Student: A phenylalanine sits among acidic residues at this site on lipoate--protein ligase from Candidatus Woesearchaeota. What does it ask of an 89-residue minibinder?

Target: MMLKSIYKPDGGKLVRIEVDLLDNSINQIKICGDFFLHPEDGLEMIEANLVGIRMMERDIRMSIKQTVETKRLTLFGITPKDIAKAVMMAR

Starting binder: MNPEYARTLEELLAVARRQRAAGRVDRALARRAIALLRGLAEALRGRRQVANVLETQVDDIEELLAGEYDDERLARVEINIQDVRDALQ

Predicted starting complex, target first:
């Protein structure tokens, strides 16, 4: 079952989430919206690293933050916290 | 940038600006903008983030057609089209 959310943080870009859960962990996730990040394949890296993460704000936020740091991603108009909140809103 | 994309983006900006100046959505112009956005998103599928931004504008314009005029929403559409133009530079 695909859960969905739309979240626009104050002063930020819009984030759209489509997420499927298996046993309270992320099974599939698509992160869309009107934000950009560099390098462009970084979004797929964030999505891939979220598979298997528990549906809990801290776990999701830390996974995104770790991906941003290890892959040296630059996010424009959005933060790991914003994305994590958008994912949690899909519950 | 591909001149076809540049022309399409400039038309999209003009449509958004015209509707904002009028303070209302014109249904024919909005439907044309949706078609242009979809065509451009399809052409730019290899640039996933650009295509995502373009498709998000389709959703916003559909909301404008379904509801009351929302200048903040249309302003975001204009800004995001500008951002796509900059990304394609």
């Amino acid at each position: 079952m695909m859960l969905k959310s739309i979240y626009k943080p104050d002063g930020g870009k819009l984030v759209r989430i489509e997420v499927d859960l298996l046993d309270n962990s992320i099974n599939q996730i698509k992160i869309c919206g009107d934000f950009f990040l560099h390098p462009e394949d970084g979004l797929e890296m964030i999505e891939a690293n979220l598979v298997g993460i528990r549906m809990m704000e801290r776990d999701i936020r830390m996974s995104i933050k770790q991906t941003v740091e290890t892959k040296r991603l630059t996010l424009f108009g959005i933060t790991p916290k914003d994305i994590a909140k958008a994912v949690m809103m899909a519950r | 940038m591909n001149p076809e994309y540049a022309r399409t983006l400039e038309e999209l900006l003009a449509v958004a600006r015209r509707q904002r100046a009028a303070g209302r959505v014109d249904r024919a112009l909005a439907r044309r903008a949706i078609a242009l956005l979809r065509g451009l998103a399809e052409a730019l599928r290899g640039r996933r983030q650009v295509a995502n931004v373009l498709e998000t504008q389709v959703d916003d314009i559909e909301e404008l057609l379904a509801g009351e005029y929302d200048d903040e929403r249309l302003a975001r559409v204009e800004i995001n089209i500008q951002d796509v133009r900059d990304a394609l530079q």

Tutor: That is target F36, and the binder's third and fourth helices both rest against it. Every structure and binding effect here is computed, not measured. Each step mutates the parent, meaning the best binder so far.

Student: Take R to K at position 47 and N to T at 80. Loop residue R47 forms a salt bridge with target E40, and N80 in helix 4 hydrogen-bonds to target K13 and D34. Is this variant expected to bind less well than the parent?

Tutor: Yes, far weaker binding is predicted, with no reliable bound arrangement. The shorter side chains may miss their partners, though either mutation could be responsible.

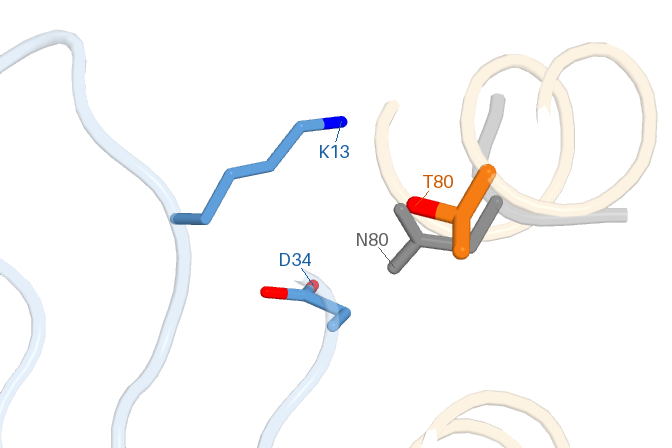
N to T at 80 beside target K13 and D34, with the old side chain gray, the new orange and target residues blue. Each close-up shows one of several predicted models, with close polar atoms joined by dashes; the text goes by what most predictions agree on, which may be fewer bonds.

Student: Q49 in helix 3 touches target F36 and L37 and hydrogen-bonds to the backbone of L37 and E40. Would Q to H at position 49 make a stronger or weaker candidate?

Tutor: Much weaker, it seems, with no clear docking predicted. A rigid ring may fit poorly here.

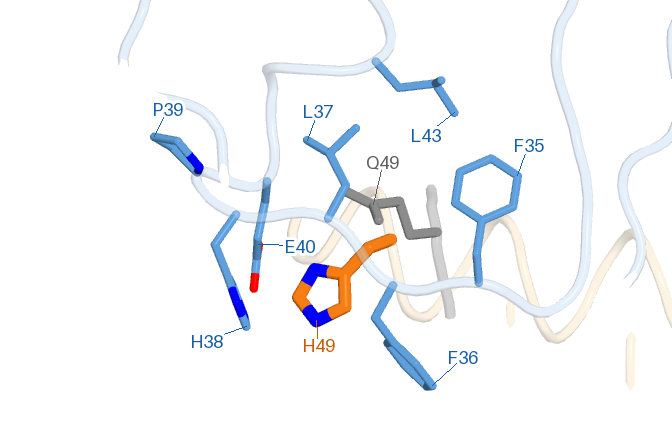
Q to H at 49, near target F36, L37 and E40.

Student: What's the verdict on Q to V at that position, with A to R at 87, where alanine in helix 4 touches target F36?

Tutor: Favourable: predicted binding improves, so this becomes the parent. V49 nestles against target F36, E40 and L43, while R87 keeps the F36 contact. Binder V53 and T56 gain hydrogen bonds to the backbone of target G33. Compact valine may let helix 3 settle closer, but the mutations aren't separated here.

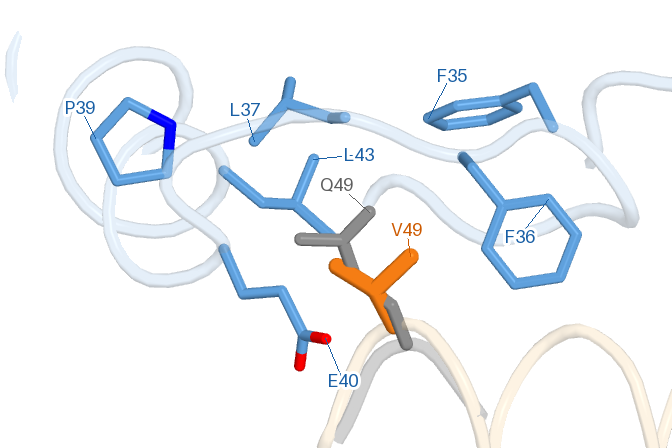
Q to V at 49, among target F36, E40 and L43.

Student: V50 in helix 3 grazes target F36 and E40, and R87 leans on that F36. Should I expect V to K at position 50 with R to M at 87 to leave binding intact, or change it?

Tutor: Expect a large change for the worse, without a settled complex. Lysine may be unwelcome beside the aromatic ring, though methionine could contribute.

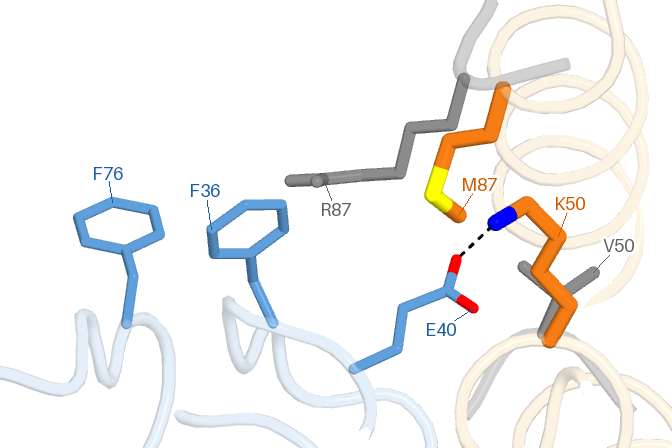
V to K at 50 and R to M at 87, with target F36, E40 and F76.

Student: R47 pairs with target E40, while D83 in helix 4 pairs with target K13 and touches F36. So if I introduce R to K at position 47 and D to N at 83, does predicted binding go down?

Tutor: Yes, predicted binding drops sharply, and the binder's placement is uncertain. Shortening one charged side chain and neutralizing another may undermine both salt bridges.

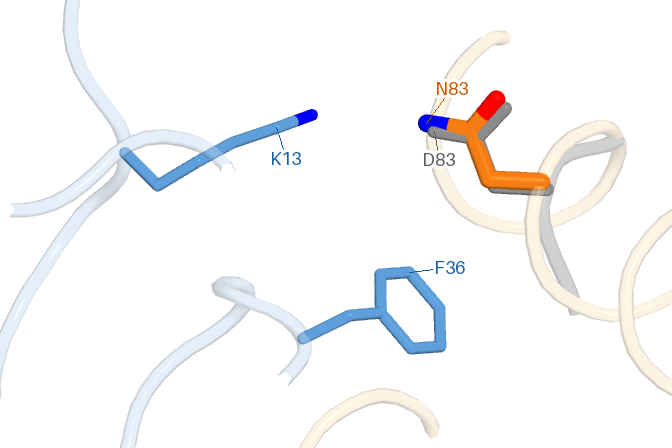
D to N at 83, beside target K13 and F36.

Student: In helix 3, R48 bonds to the target's I31 backbone, touches L43 and pairs with E47. Binder V53 bonds backbone to backbone with target G33 and touches D34 and F36. Is weaker binding expected from R to G at position 48 with V to M at 53?

Tutor: Yes, much weaker binding is predicted, and no dependable fit emerges. Glycine removes the side chain and may loosen the helix; methionine might crowd the target.

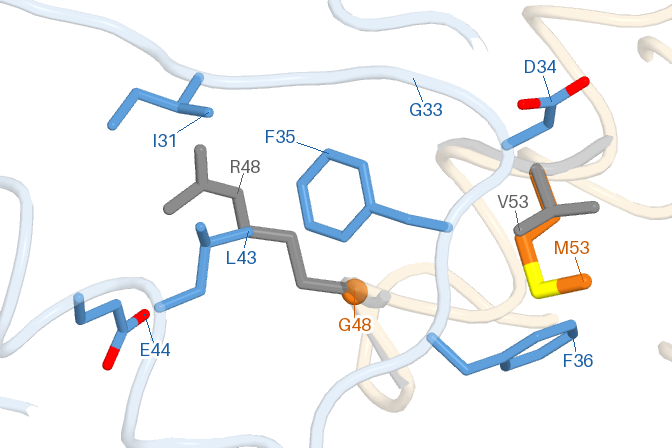
R to G at 48 and V to M at 53, overlaid near target I31, G33 and F36.

Student: In helix 4, R76 lies against target K8, and R87 against target F36. Would R to W at position 76 with R to G at 87 be a stronger or weaker candidate?

Tutor: Far weaker, it seems, with no convincing modelled complex. Lost packing at 87 or added bulk at 76 could explain it.

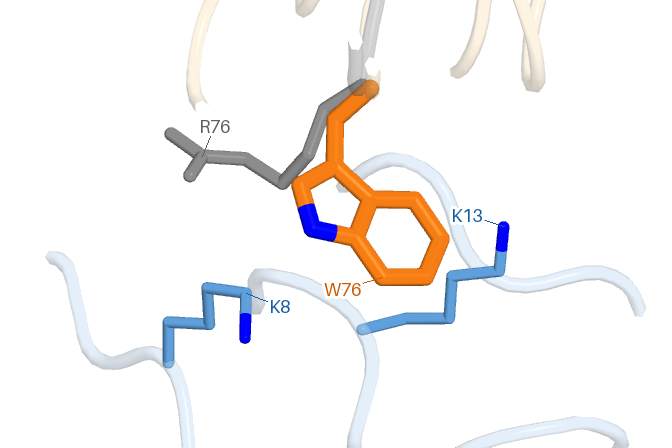
R to W at 76, overlaid near target K8 and K13.

Student: What's the verdict on R to G at position 48, V to S at 49 and V to I at 50? That stretch meets target I31, F36, E40, L43 and E47.

Tutor: Unfavourable, with far weaker predicted binding and unresolved docking. Giving up both arginine's salt bridge and V49's nonpolar surface is plausibly costly.

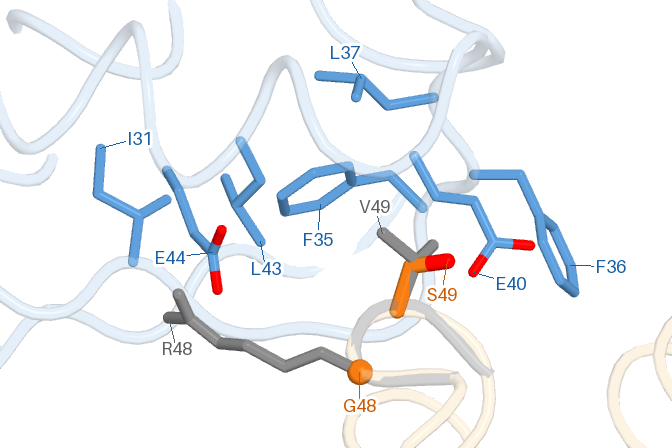
V to S at 49 and R to G at 48, overlaid near target I31, F36 and L43.

Student: Binder R31 in helix 2 has no consistent target contact. Should I expect R to D at position 31 to leave binding intact, or change it?

Tutor: Change it, for the better, by prediction, and D31 is carried forward. It has no consistent contact either, so the contacts don't explain the gain.

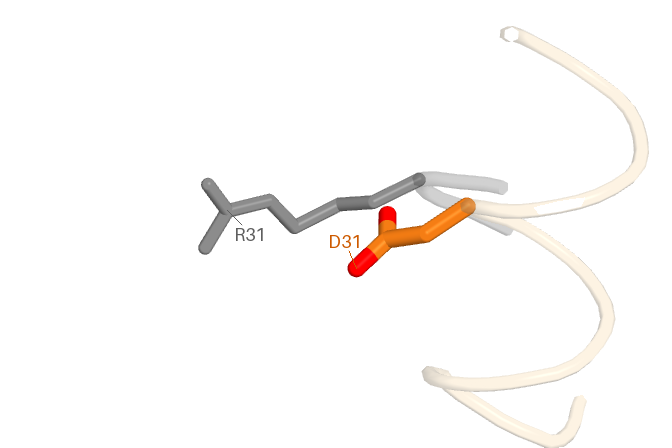
R to D at 31, with no target residue close enough to draw.

Student: R48 engages target I31, L43 and E47, while V50 skims target F36 and E40. If I introduce R to F at position 48 and V to I at 50, does modelled binding go down?

Tutor: Yes, it is predicted to fall steeply, leaving no trustworthy placement. Phenylalanine cannot supply arginine's polar bonds, which may matter, although isoleucine's share is unknown.

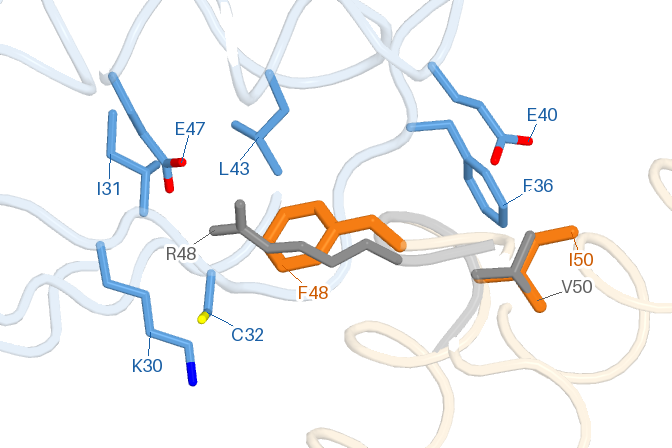
R to F at 48 and V to I at 50, overlaid near target I31, F36 and E47.

Student: N52 in helix 3 touches target C32, and R87 touches target F36. Is the variant with N to R at position 52 and R to E at 87 expected to bind less well than the parent?

Tutor: Yes, far weaker binding is predicted. The binder sits differently, with R52 brushing target T74 and E87 against target F76. Arginine's bulk or glutamate's charge may disfavour the original arrangement.

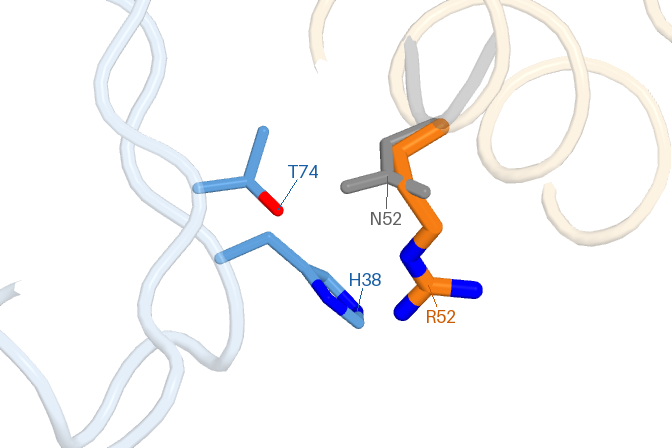
N to R at 52, overlaid near target H38 and T74.

Student: R47 pairs with target E40, and V53 meets target G33, D34 and F36. Would R to N at position 47 with V to I at 53 be a stronger or weaker candidate?

Tutor: Much weaker, it seems, with no well-defined docking predicted. Losing the salt bridge is a possible cause, but this step cannot apportion blame.

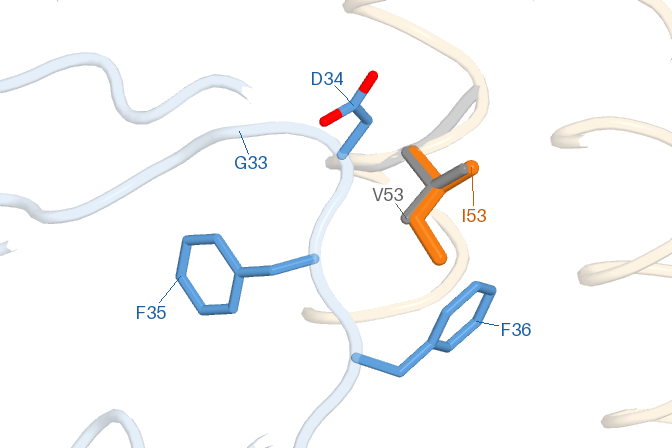
V to I at 53, overlaid near target G33, D34 and F36.

Student: What's the verdict on R to Y at position 47 and R to Q at 76, whose arginines meet target E40 and K8 respectively?

Tutor: Unfavourable, with far weaker predicted binding and no reliable fit. Every replacement of R47 has fared badly, suggesting that arginine suits target E40, though each came with another mutation.

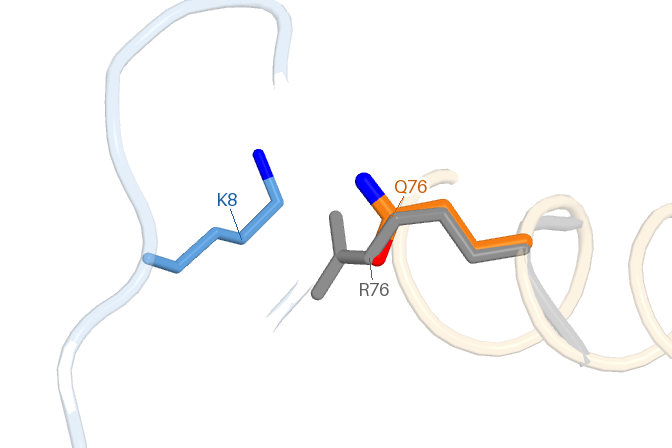
R to Q at 76, overlaid near target K8.

Student: In helix 3, T56 bonds to the target's G33 backbone and touches its D34, which binder Q57 only grazes. Should I expect T to N at position 56 with Q to K at 57 to leave binding intact?

Tutor: Expect it to get much worse, with the bound arrangement unclear. Threonine's short reach may suit this close approach to the target strand, though lysine could also interfere.

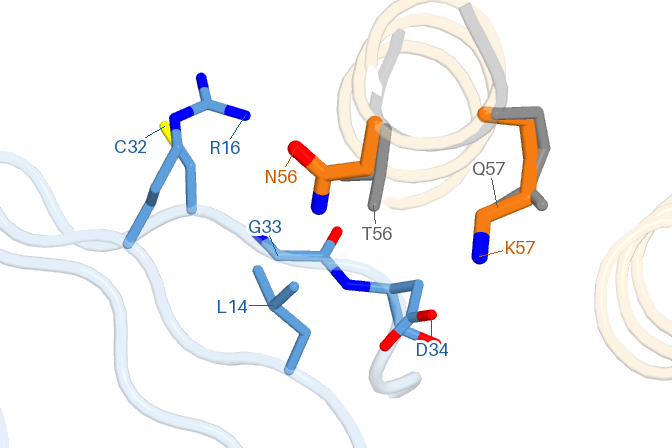
T to N at 56 and Q to K at 57, overlaid near target L14, G33 and D34.

Student: N80 bonds to target K13 and D34, and R87 rests on target F36. So if I introduce N to R at position 80 and R to L at 87, does predicted binding go down?

Tutor: Yes, modelled binding drops heavily, and no placement is convincing. Arginine may be too long for asparagine's hydrogen bonds and may repel target K13.

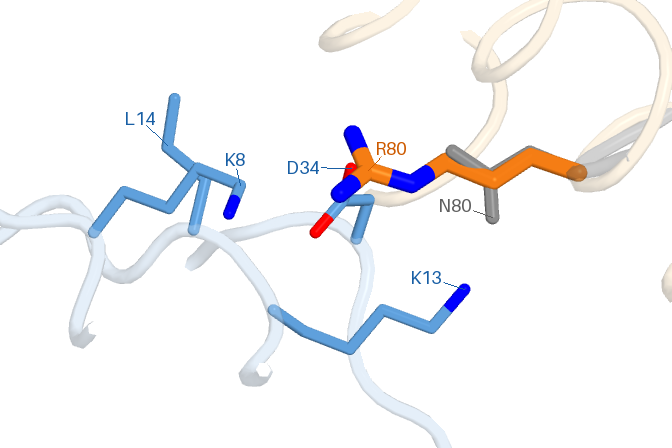
N to R at 80, overlaid near target K13 and D34.

Student: V53 meets target G33, D34 and F36, sharing that ring with binder R87. Is weaker binding expected from V to I at position 53 with R to I at 87?

Tutor: No, better binding is predicted, and both join the parent. I53 keeps valine's contacts and adds target F35. I87 still touches target F36, though binder D83 no longer does. Fuller nonpolar packing probably helps. Since I53 is tolerated here, its earlier setback points toward the loss of R47.

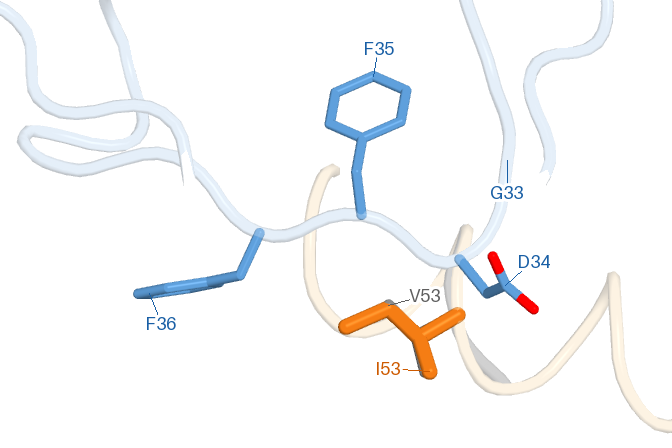
V to I at 53, beside target G33, D34, F35 and F36.

Student: In helix 3, E55 has no regular partner and D59 pairs with target R16; binder D83 pairs with target K13. Would E to D at position 55, D to W at 59 and D to E at 83 make a stronger or weaker candidate?

Tutor: Stronger, the prediction suggests, and all three are kept. D55 brushes target R16, W59 lies against target I6 and L14, and E83 retains the bridge to target K13. Covering that nonpolar patch may outweigh the lost salt bridge, but tryptophan's effect isn't isolated.

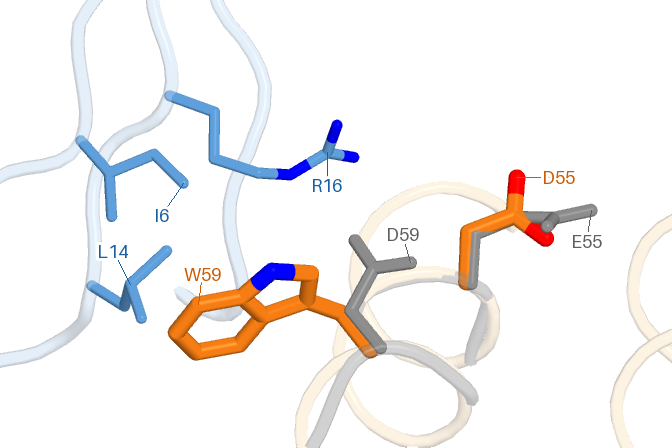
D to W at 59 and E to D at 55, with target I6, L14 and R16.

Student: V49 now touches target F36, L37, E40 and L43. What's the verdict on V to Q at position 49?

Tutor: Unfavourable, with weaker predicted binding, so valine stays. Glutamine regains its bonds to the backbone of target L37 and E40, and R48 adds a salt bridge with target E44. Yet I53 loses target F35 and F36, suggesting that this packing is worth more than the added polar bonds.

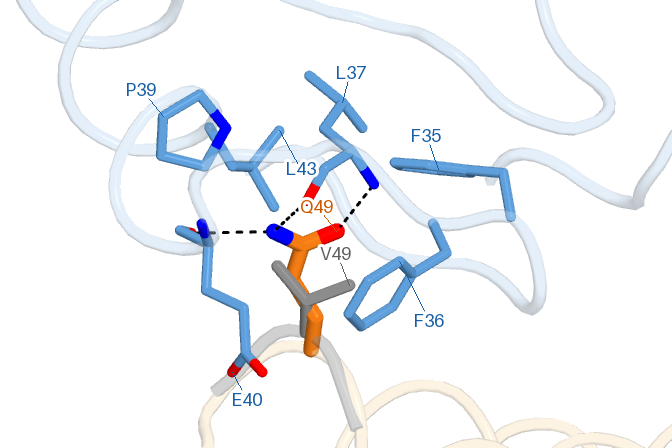
V to Q at 49, among target F36, L37, E40 and L43.

Student: Which design comes out best overall?

Tutor: The current parent, carrying D31, V49, I53, D55, W59, E83 and I87. It is predicted to bind far better than the start, with a confidently modelled interface.

Its sequence: MNPEYARTLEELLAVARRQRAAGRVDRALADRAIALLRGLAEALRGRRVVANILDTQVWDIEELLAGEYDDERLARVEINIQEVRDILQ

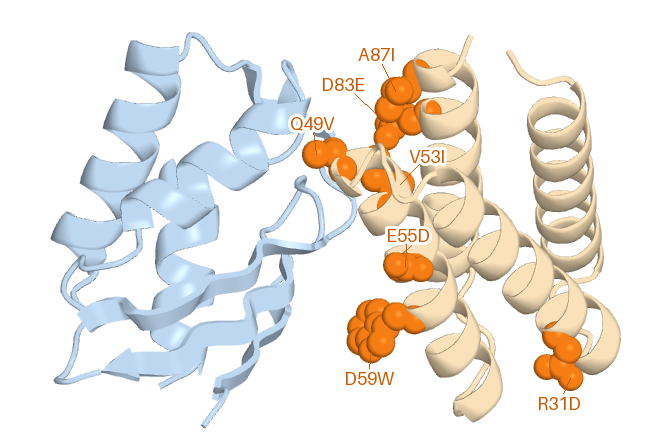
The whole final complex, target pale blue and binder pale orange, with side chains that differ from the start as orange spheres.

Student: So what does this target want from a binder?

Tutor: The predictions favour branched nonpolar side chains at binder positions 49, 53 and 87 around target F36, and tryptophan at 59 over target I6 and L14. Helix 3 lies close to the target strand, with N52 against target C32 and both T56 and the I53 backbone bonded to target G33.

Around that centre, they favour keeping polar partners: R47 for target E40, R48 for target I31 and E47, N80 for target K13 and D34, and an acid at 83 for target K13. Binder D31 helps for reasons the contacts don't reveal.

They argue against histidine or glutamine at 49. More tentatively, since these mutations came in combinations, they discourage replacing R47, R48, T56 or N80, putting glycine in the contacting helices, and placing lysine at 50 or arginine at 52.